Client: The target is a polymerase nucleotidyl transferase domain-containing protein from the TACK group.

Target sequence: MEDAEIIRRRLRAREEAIRRVRSFAESLRGRYAVVLVGSYARGDFNVWSDVDVVVVGDFAGNPLERLKGIDAPPGFEIIPLTPAELVERALKRDPLALEVLSTGVVVRDDFGLVERLKALGFRR

Starting antibody Fv, numbered sequentially along each chain: VH: QVQLKESGPGLVAPSQSLSITCTVSGFSLNQYSVNWVRQPPGKGLEWLGMIKQMGGTVYNSALKSRLSISKDNSKSQVFLKMNSLHTDDTARYYCARQQLGVIDYWGQGTTLTVSS VL: DIQMTQSPASLSASVGETVTITCRASGNIDDNLAWYQQKQGKSPQLLVYYADYLADGVPSRFSGSGSGTQYSLKINSLQPEDFGSYYCQHYYLGLATFGGGTKLEIK

Structure prediction before any mutation:
Amino acid sequence: MEDAEIIRRRLRAREEAIRRVRSFAESLRGRYAVVLVGSYARGDFNVWSDVDVVVVGDFAGNPLERLKGIDAPPGFEIIPLTPAELVERALKRDPLALEVLSTGVVVRDDFGLVERLKALGFRR
Amino acid sequence: QVQLKESGPGLVAPSQSLSITCTVSGFSLNQYSVNWVRQPPGKGLEWLGMIKQMGGTVYNSALKSRLSISKDNSKSQVFLKMNSLHTDDTARYYCARQQLGVIDYWGQGTTLTVSS
Amino acid sequence: DIQMTQSPASLSASVGETVTITCRASGNIDDNLAWYQQKQGKSPQLLVYYADYLADGVPSRFSGSGSGTQYSLKINSLQPEDFGSYYCQHYYLGLATFGGGTKLEIK
């Protein structure tokens, strides 16, 4: 009984994080892919975990400049990539790209990019 | 304007504990991580650890057993505690803001001398 | 933990010269590398991040390069204000480690 209740609380917390990421993704105007990664996506989070979110977009500039145009909720860690950067990381088997393609929770994908990369065999 | 300012005891005896406070302004602790870095006299920079937006901590593995980082978002303060001080802990201690792993703003640092 | 080996430990050069400082990581850090400048008596300041992006306000005579485990900072046409210490730092997978530093002395 107590173990089942702990599991339910964790599932609700993860669902709430996903809802927050989806709401954030819906607020973005333009063409984006948005993928929850990290401990909330994997399920090994705790109360101190940030919400890690990969945002794929047609960004100009360096990663820190990209963040100036994104109004992230408190506790979100935004990782802003271009579509080309995600593809390049997948080809290099970068851990972040592999997370996007394996445990990542896709809440928005205006590029169809994640599905295409999985079809090409970039998965774990 | 982004500022970080460290304040600490200056001089502490060996085996005692260090407490340093970092007071920040111009940004919110619930949107940026804060790192602690130290520099012994005439030597290089050593990362001690960080506290993330939601309060999660990551520590330098060599020092983890002696370190504790905490914060109070409402006071805009980050705290470093280090136990069991040794003379080798004599250094300038910095707090610094981080985004995406990159440290973009540093405090001026505060000097700790560990001497009997 | 990934270790950073920075070289040289010290370097003397004249104004107008070009110098290169290197860092080697003990494992792949996939461009998660920053460079900092520390002038004597001052706090460090960010120069370069993601291996080759210049921080705001950094002169174009500074450039970063490298990939995988090998990274470099190049300073073209040294100016008197460039002397001081330089540090690399990886921030791969949520960890951070600084290189040992390079003291740059202008002749």

Consultant: All structures and binding outcomes here are computational predictions, and none has been measured.

Client: What happens with heavy Gly56 to Asp plus light Tyr53 to His?

Consultant: The pair is predicted to be severely damaging. In CDR-H2, Gly56 makes a backbone hydrogen bond with target Trp48, whereas Asp only rests against it. In CDR-L2, His keeps tyrosine's contact with target Asn62 but loses Pro63. Heavy Gln53 also loses its bond to target Glu77. Either substitution could be responsible.

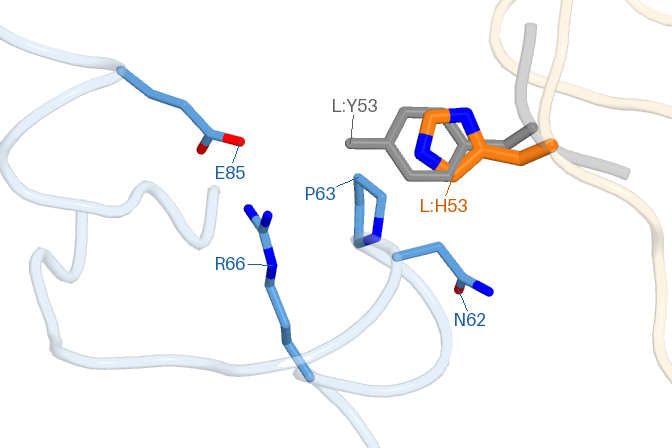
Light Tyr53 to His near target Asn62 and Pro63, with the old side chain gray, the new one orange and target residues blue. Each close-up shows one of several predicted models, with close polar atoms joined by dashes; a bond that most other predictions lack is treated as absent in the text.

Client: And heavy Gln53 to Arg?

Consultant: This is predicted to stabilize the complex, and it becomes the baseline. Gln in this CDR-H2 position hydrogen-bonds to target Glu77 and the backbone of Gly75 and Phe76. Arg keeps the Phe76 bond and forms salt bridges with both Asp50 and Glu77. A long, positive side chain probably suits the space between those two acids.

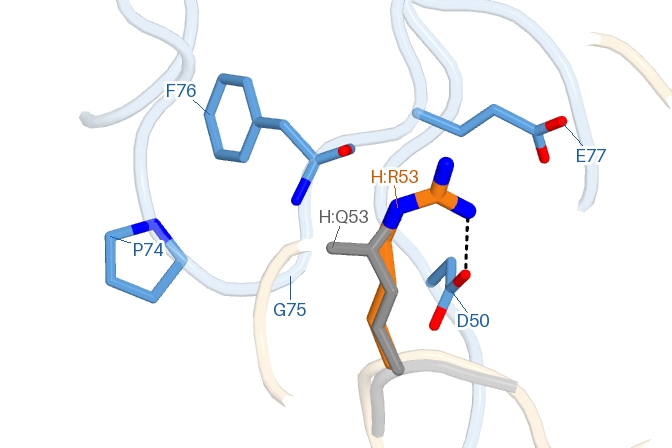
Heavy Gln53 to Arg beside target Asp50, Phe76 and Glu77.

Client: What about heavy Gly56 to Arg?

Consultant: It is predicted to be damaging. Like Asp, Arg touches target Trp48 but gives up the backbone bond, and heavy Arg53 loses its own backbone bond to target Asp50. Since opposite charges break the same bond, the loop may need glycine's small size or flexibility.

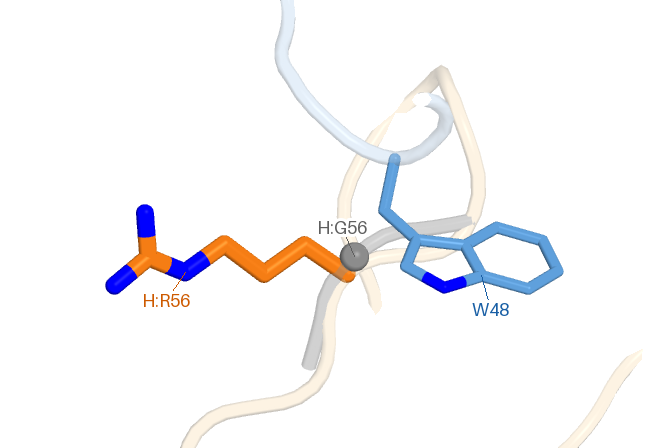
Heavy Gly56 to Arg beside target Trp48.

Client: How does heavy Arg53 to Trp fare?

Consultant: It is predicted to destabilize the complex greatly. No reliable binding arrangement emerges, so its contacts are unknown. A bulky, neutral ring cannot reproduce the salt bridges to target Asp50 and Glu77, and may also crowd the site.

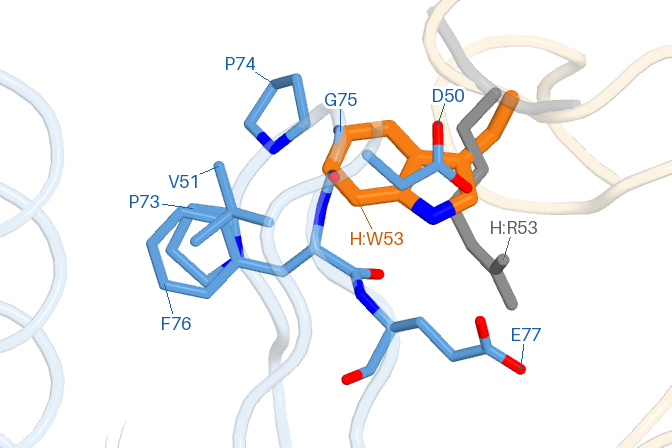
Heavy Arg53 to Trp, overlaid on the baseline pose, near target Asp50 and Glu77.

Client: Suppose heavy Asn30 goes to Met and heavy Gln31 to Arg?

Consultant: Together they are predicted to be advantageous, giving a new baseline. In CDR-H1, Met30 preserves Asn's contact with target Pro74 and its backbone bond with Gly75. Arg31 retains Gln's bond to the Ala72 backbone, while adding a salt bridge with Asp71 and contact with Pro74. The new contacts point toward Arg, though this mutant cannot separate the two substitutions.

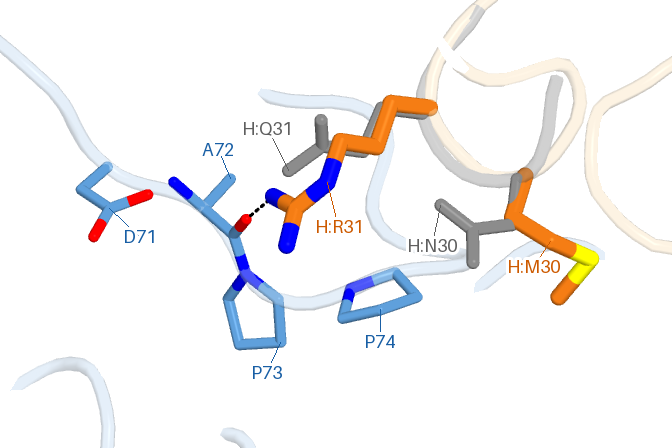
Heavy Asn30 to Met and Gln31 to Arg along target Asp71 through Pro74.

Client: What does heavy Gly56 to Val do?

Consultant: Val is predicted to destabilize the complex. Side-chain contact again replaces the backbone bond with target Trp48, and heavy Met54 stops nestling against target Asp50. A hydrophobic residue thus breaks the same bond as the charged ones, suggesting that the loop's shape depends on glycine.

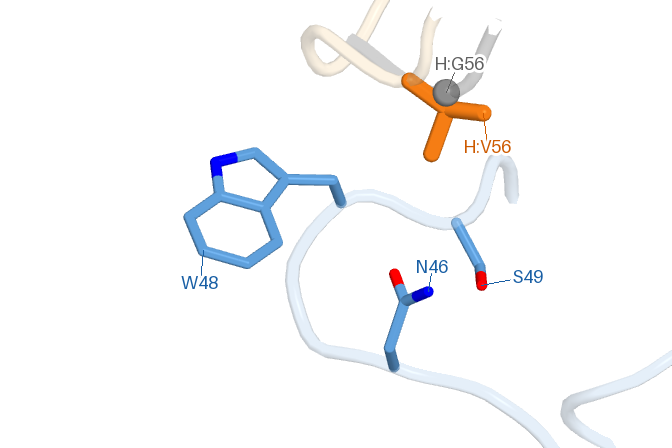
Heavy Gly56 to Val near target Trp48 and Ser49.

Client: How about light Asn32 to Tyr with light Tyr53 to Ile?

Consultant: This mutant is predicted to be advantageous and takes over as the baseline. In CDR-L1, Asn32 has no consistent partner, while the longer Tyr hydrogen-bonds to target Arg89 and Asp94. Ile53 keeps the contact with target Pro63 but drops Asn62. Light Asp30 now lies against target Pro95, relieved of its closeness to the like-charged Asp94. Tyrosine's extra reach is a plausible cause, but the credit belongs to the pair.

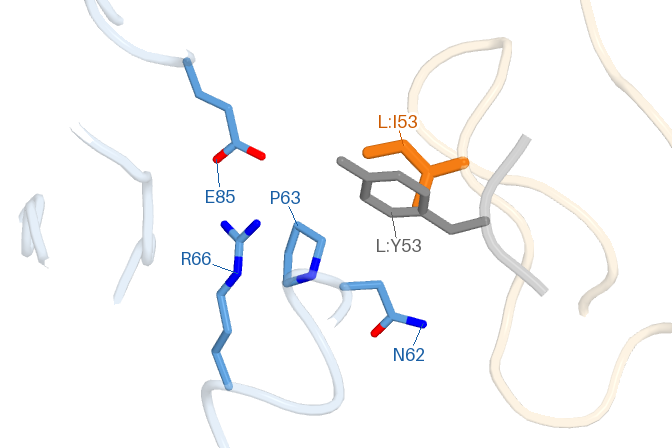
Light Tyr53 to Ile near target Asn62 and Pro63.

Client: And heavy Met54 to Asp with light Asp31 to Lys?

Consultant: The combination is predicted to be severely damaging, with no dependable pose. In the baseline, Met54 lies across target Trp48, Ser49, Asp50 and Gly75, and Asp31 forms a salt bridge with target Lys92. The substitutions would put an acid beside Asp50 and a base beside Lys92, so repulsion is plausible at either site.

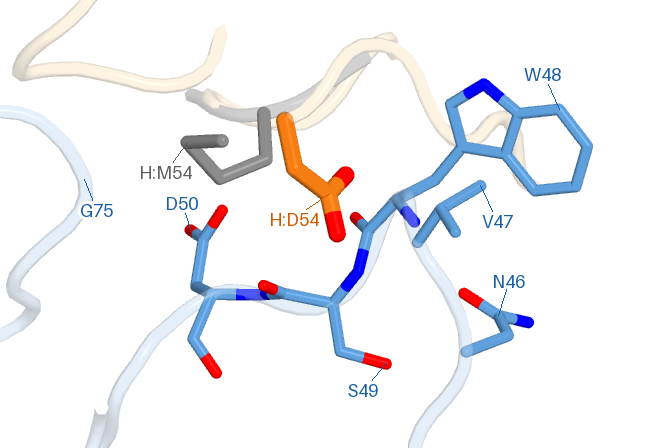
Heavy Met54 to Asp, overlaid on the baseline pose, near target Trp48, Ser49 and Asp50.

Client: What comes of heavy Gly55 to Tyr?

Consultant: It is predicted to be damaging. Gly55 only grazes target Trp48, while Tyr makes fuller contact, so the contacts do not explain the decline. A large side chain may strain this part of CDR-H2.

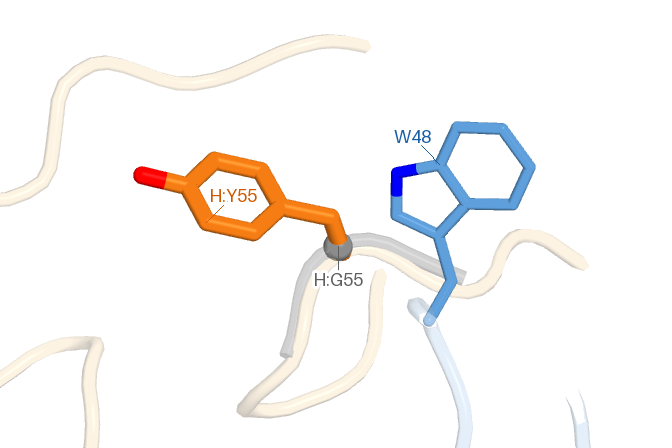
Heavy Gly55 to Tyr beside target Trp48.

Client: What about heavy Arg31 to Lys plus light Tyr49 to Trp?

Consultant: The predictions show the complex strongly destabilized. Lys keeps the bonds to target Asp71 and Ala72 but loses contact with Pro74. At framework position 49, Trp still touches target Pro63 and Leu64, but lacks tyrosine's hydrogen bonds to Asn62 and the Leu64 backbone. Light Ile53 and Leu54 lose their target contacts too. Keeping charge and aromatic character appears insufficient, though the blame cannot be divided.

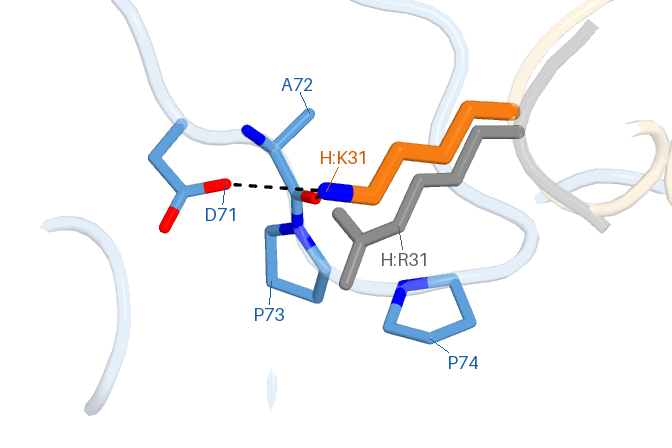
Heavy Arg31 to Lys near target Asp71, Ala72 and Pro74.

Client: And light Leu54 to Ser?

Consultant: Ser is predicted to be tolerated, with no clear gain, so Leu stays. Both bond to target Asn62 through their backbone, which probably makes the side chain unimportant.

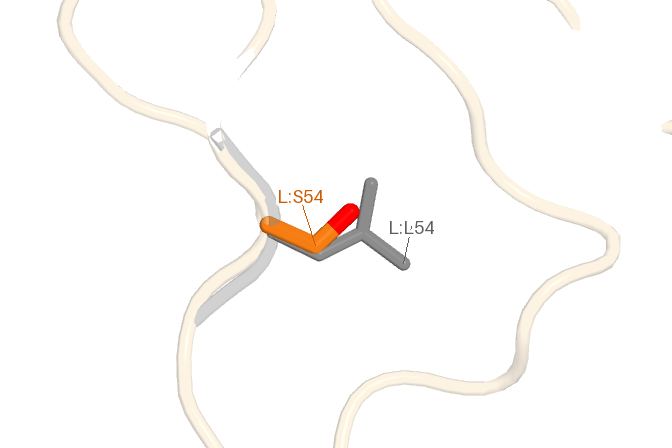
Light Leu54 to Ser, with no target residue near enough to be drawn.

Client: How do heavy Met30 to Leu and light Tyr50 to Gln fare?

Consultant: They are predicted to be tolerated, leaving the baseline as it is. Leu30 preserves the contacts with target Pro74 and Gly75. In CDR-L2, Tyr50 lies against target Arg89 and Lys92 and bonds to Asp94, whereas Gln only brushes Pro63 and Arg89. Light Tyr49 and Leu54 also lose their bonds to target Asn62. The contacts do not explain why these losses cost so little.

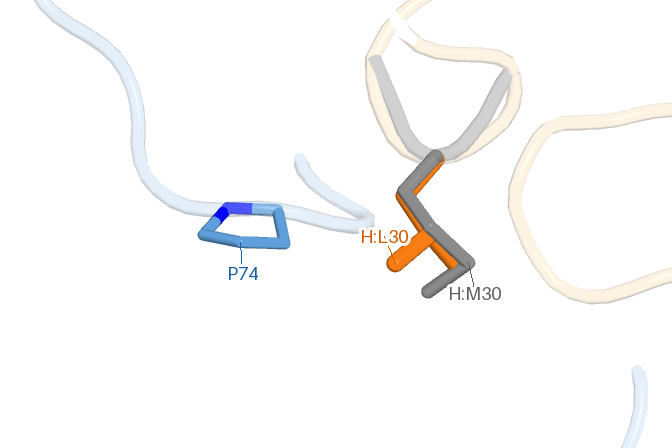
Heavy Met30 to Leu beside target Pro74.

Client: What if heavy Arg31 goes to Asn and light Tyr50 to Val?

Consultant: That is predicted to destabilize the complex. The short, neutral Asn loses the salt bridge to target Asp71 and only skims Ala72 through Gly75. Val keeps none of Tyr50's contacts, and light Tyr32 loses its bond to target Asp94. Since another mutant tolerates losing Tyr50, Arg31 may be the greater loss, but Val could contribute.

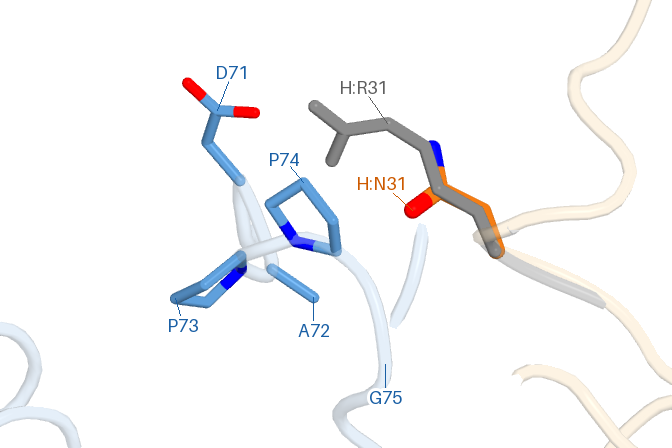
Heavy Arg31 to Asn along target Asp71 through Gly75.

Client: And light Tyr50 to Arg with light Asp56 to Tyr?

Consultant: The predicted effect is about neutral, and neither is kept. Arg50 exchanges tyrosine's hydrogen bond to target Asp94 for a salt bridge, but sits near the positive Arg89. Tyr56 keeps contact with target Glu65 without Asp's like charge, while light Tyr49 loses its bond to target Asn62. The gains and losses may cancel.

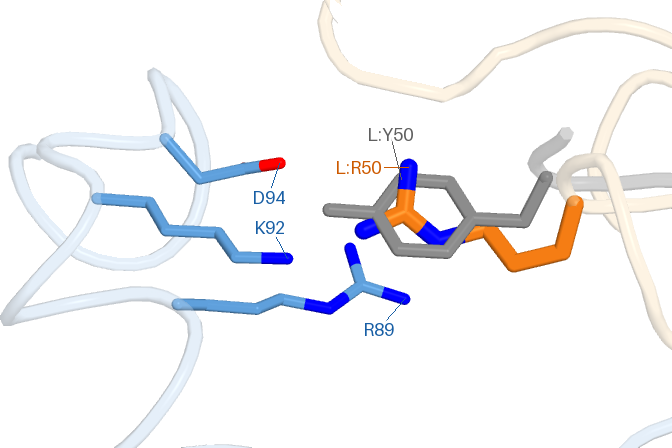
Light Tyr50 to Arg near target Arg89, Lys92 and Asp94.

Client: What about heavy Leu100 to Phe with light Tyr32 to Phe?

Consultant: This pair is predicted to be severely damaging, and its placement on the target is uncertain. In CDR-H3, Leu100 fits a hydrophobic patch of target Pro63, Leu64, Leu67, Ile79 and Pro80, where Phe may be too bulky. Phe32 lacks the hydroxyl that tyrosine offers target Arg89 and Asp94. Either could account for the result.

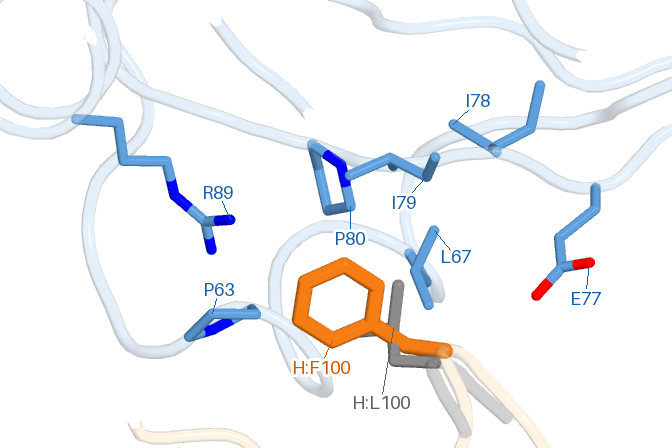
Heavy Leu100 to Phe near target Pro63, Leu67, Ile79 and Pro80.

Client: Which design comes out best overall?

Consultant: The one carrying heavy Asn30 to Met, Gln31 to Arg and Gln53 to Arg, with light Asn32 to Tyr and Tyr53 to Ile. It is predicted to form a far more stable complex than the starting antibody, with a confidently modelled interface.

Its sequence is: VH: QVQLKESGPGLVAPSQSLSITCTVSGFSLMRYSVNWVRQPPGKGLEWLGMIKRMGGTVYNSALKSRLSISKDNSKSQVFLKMNSLHTDDTARYYCARQQLGVIDYWGQGTTLTVSS VL: DIQMTQSPASLSASVGETVTITCRASGNIDDYLAWYQQKQGKSPQLLVYYADILADGVPSRFSGSGSGTQYSLKINSLQPEDFGSYYCQHYYLGLATFGGGTKLEIK

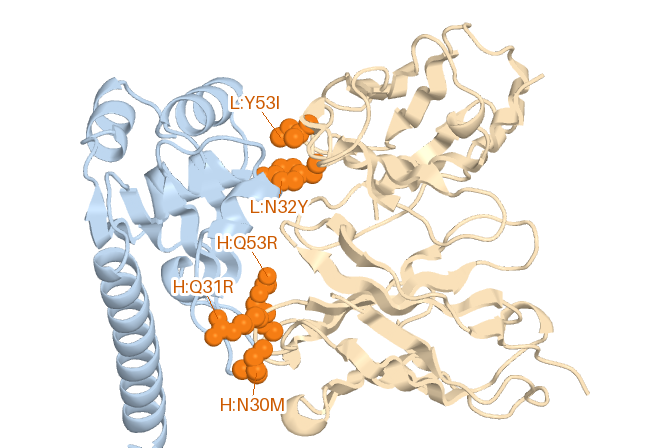
The final complex, with the target pale blue, the antibody pale orange and the side chains that differ from the start as orange spheres.

Client: So what does this target want from a binder?

Consultant: The predictions favor long, positive side chains facing its acids: heavy Arg53 between target Asp50 and Glu77, and heavy Arg31 at Asp71. They favor heavy Met54 along the target's Trp48 loop, glycines at heavy 55 and 56, and heavy Leu100 in the hydrophobic patch. On the light chain, they favor hydrogen-bonding tyrosines at 32 and 49, Asp31 opposite target Lys92, and Ile53 against target Pro63.

Heavy 30 and light 50, 54 and 56 appear more forgiving. The predictions argue against Trp at heavy 53 and side chains at heavy 55 or 56. Less certainly, because the evidence comes from paired substitutions, they disfavor introducing like charges beside target Asp50 or Lys92, shortening heavy Arg31, enlarging heavy Leu100, or removing the hydroxyls of light Tyr32 and Tyr49.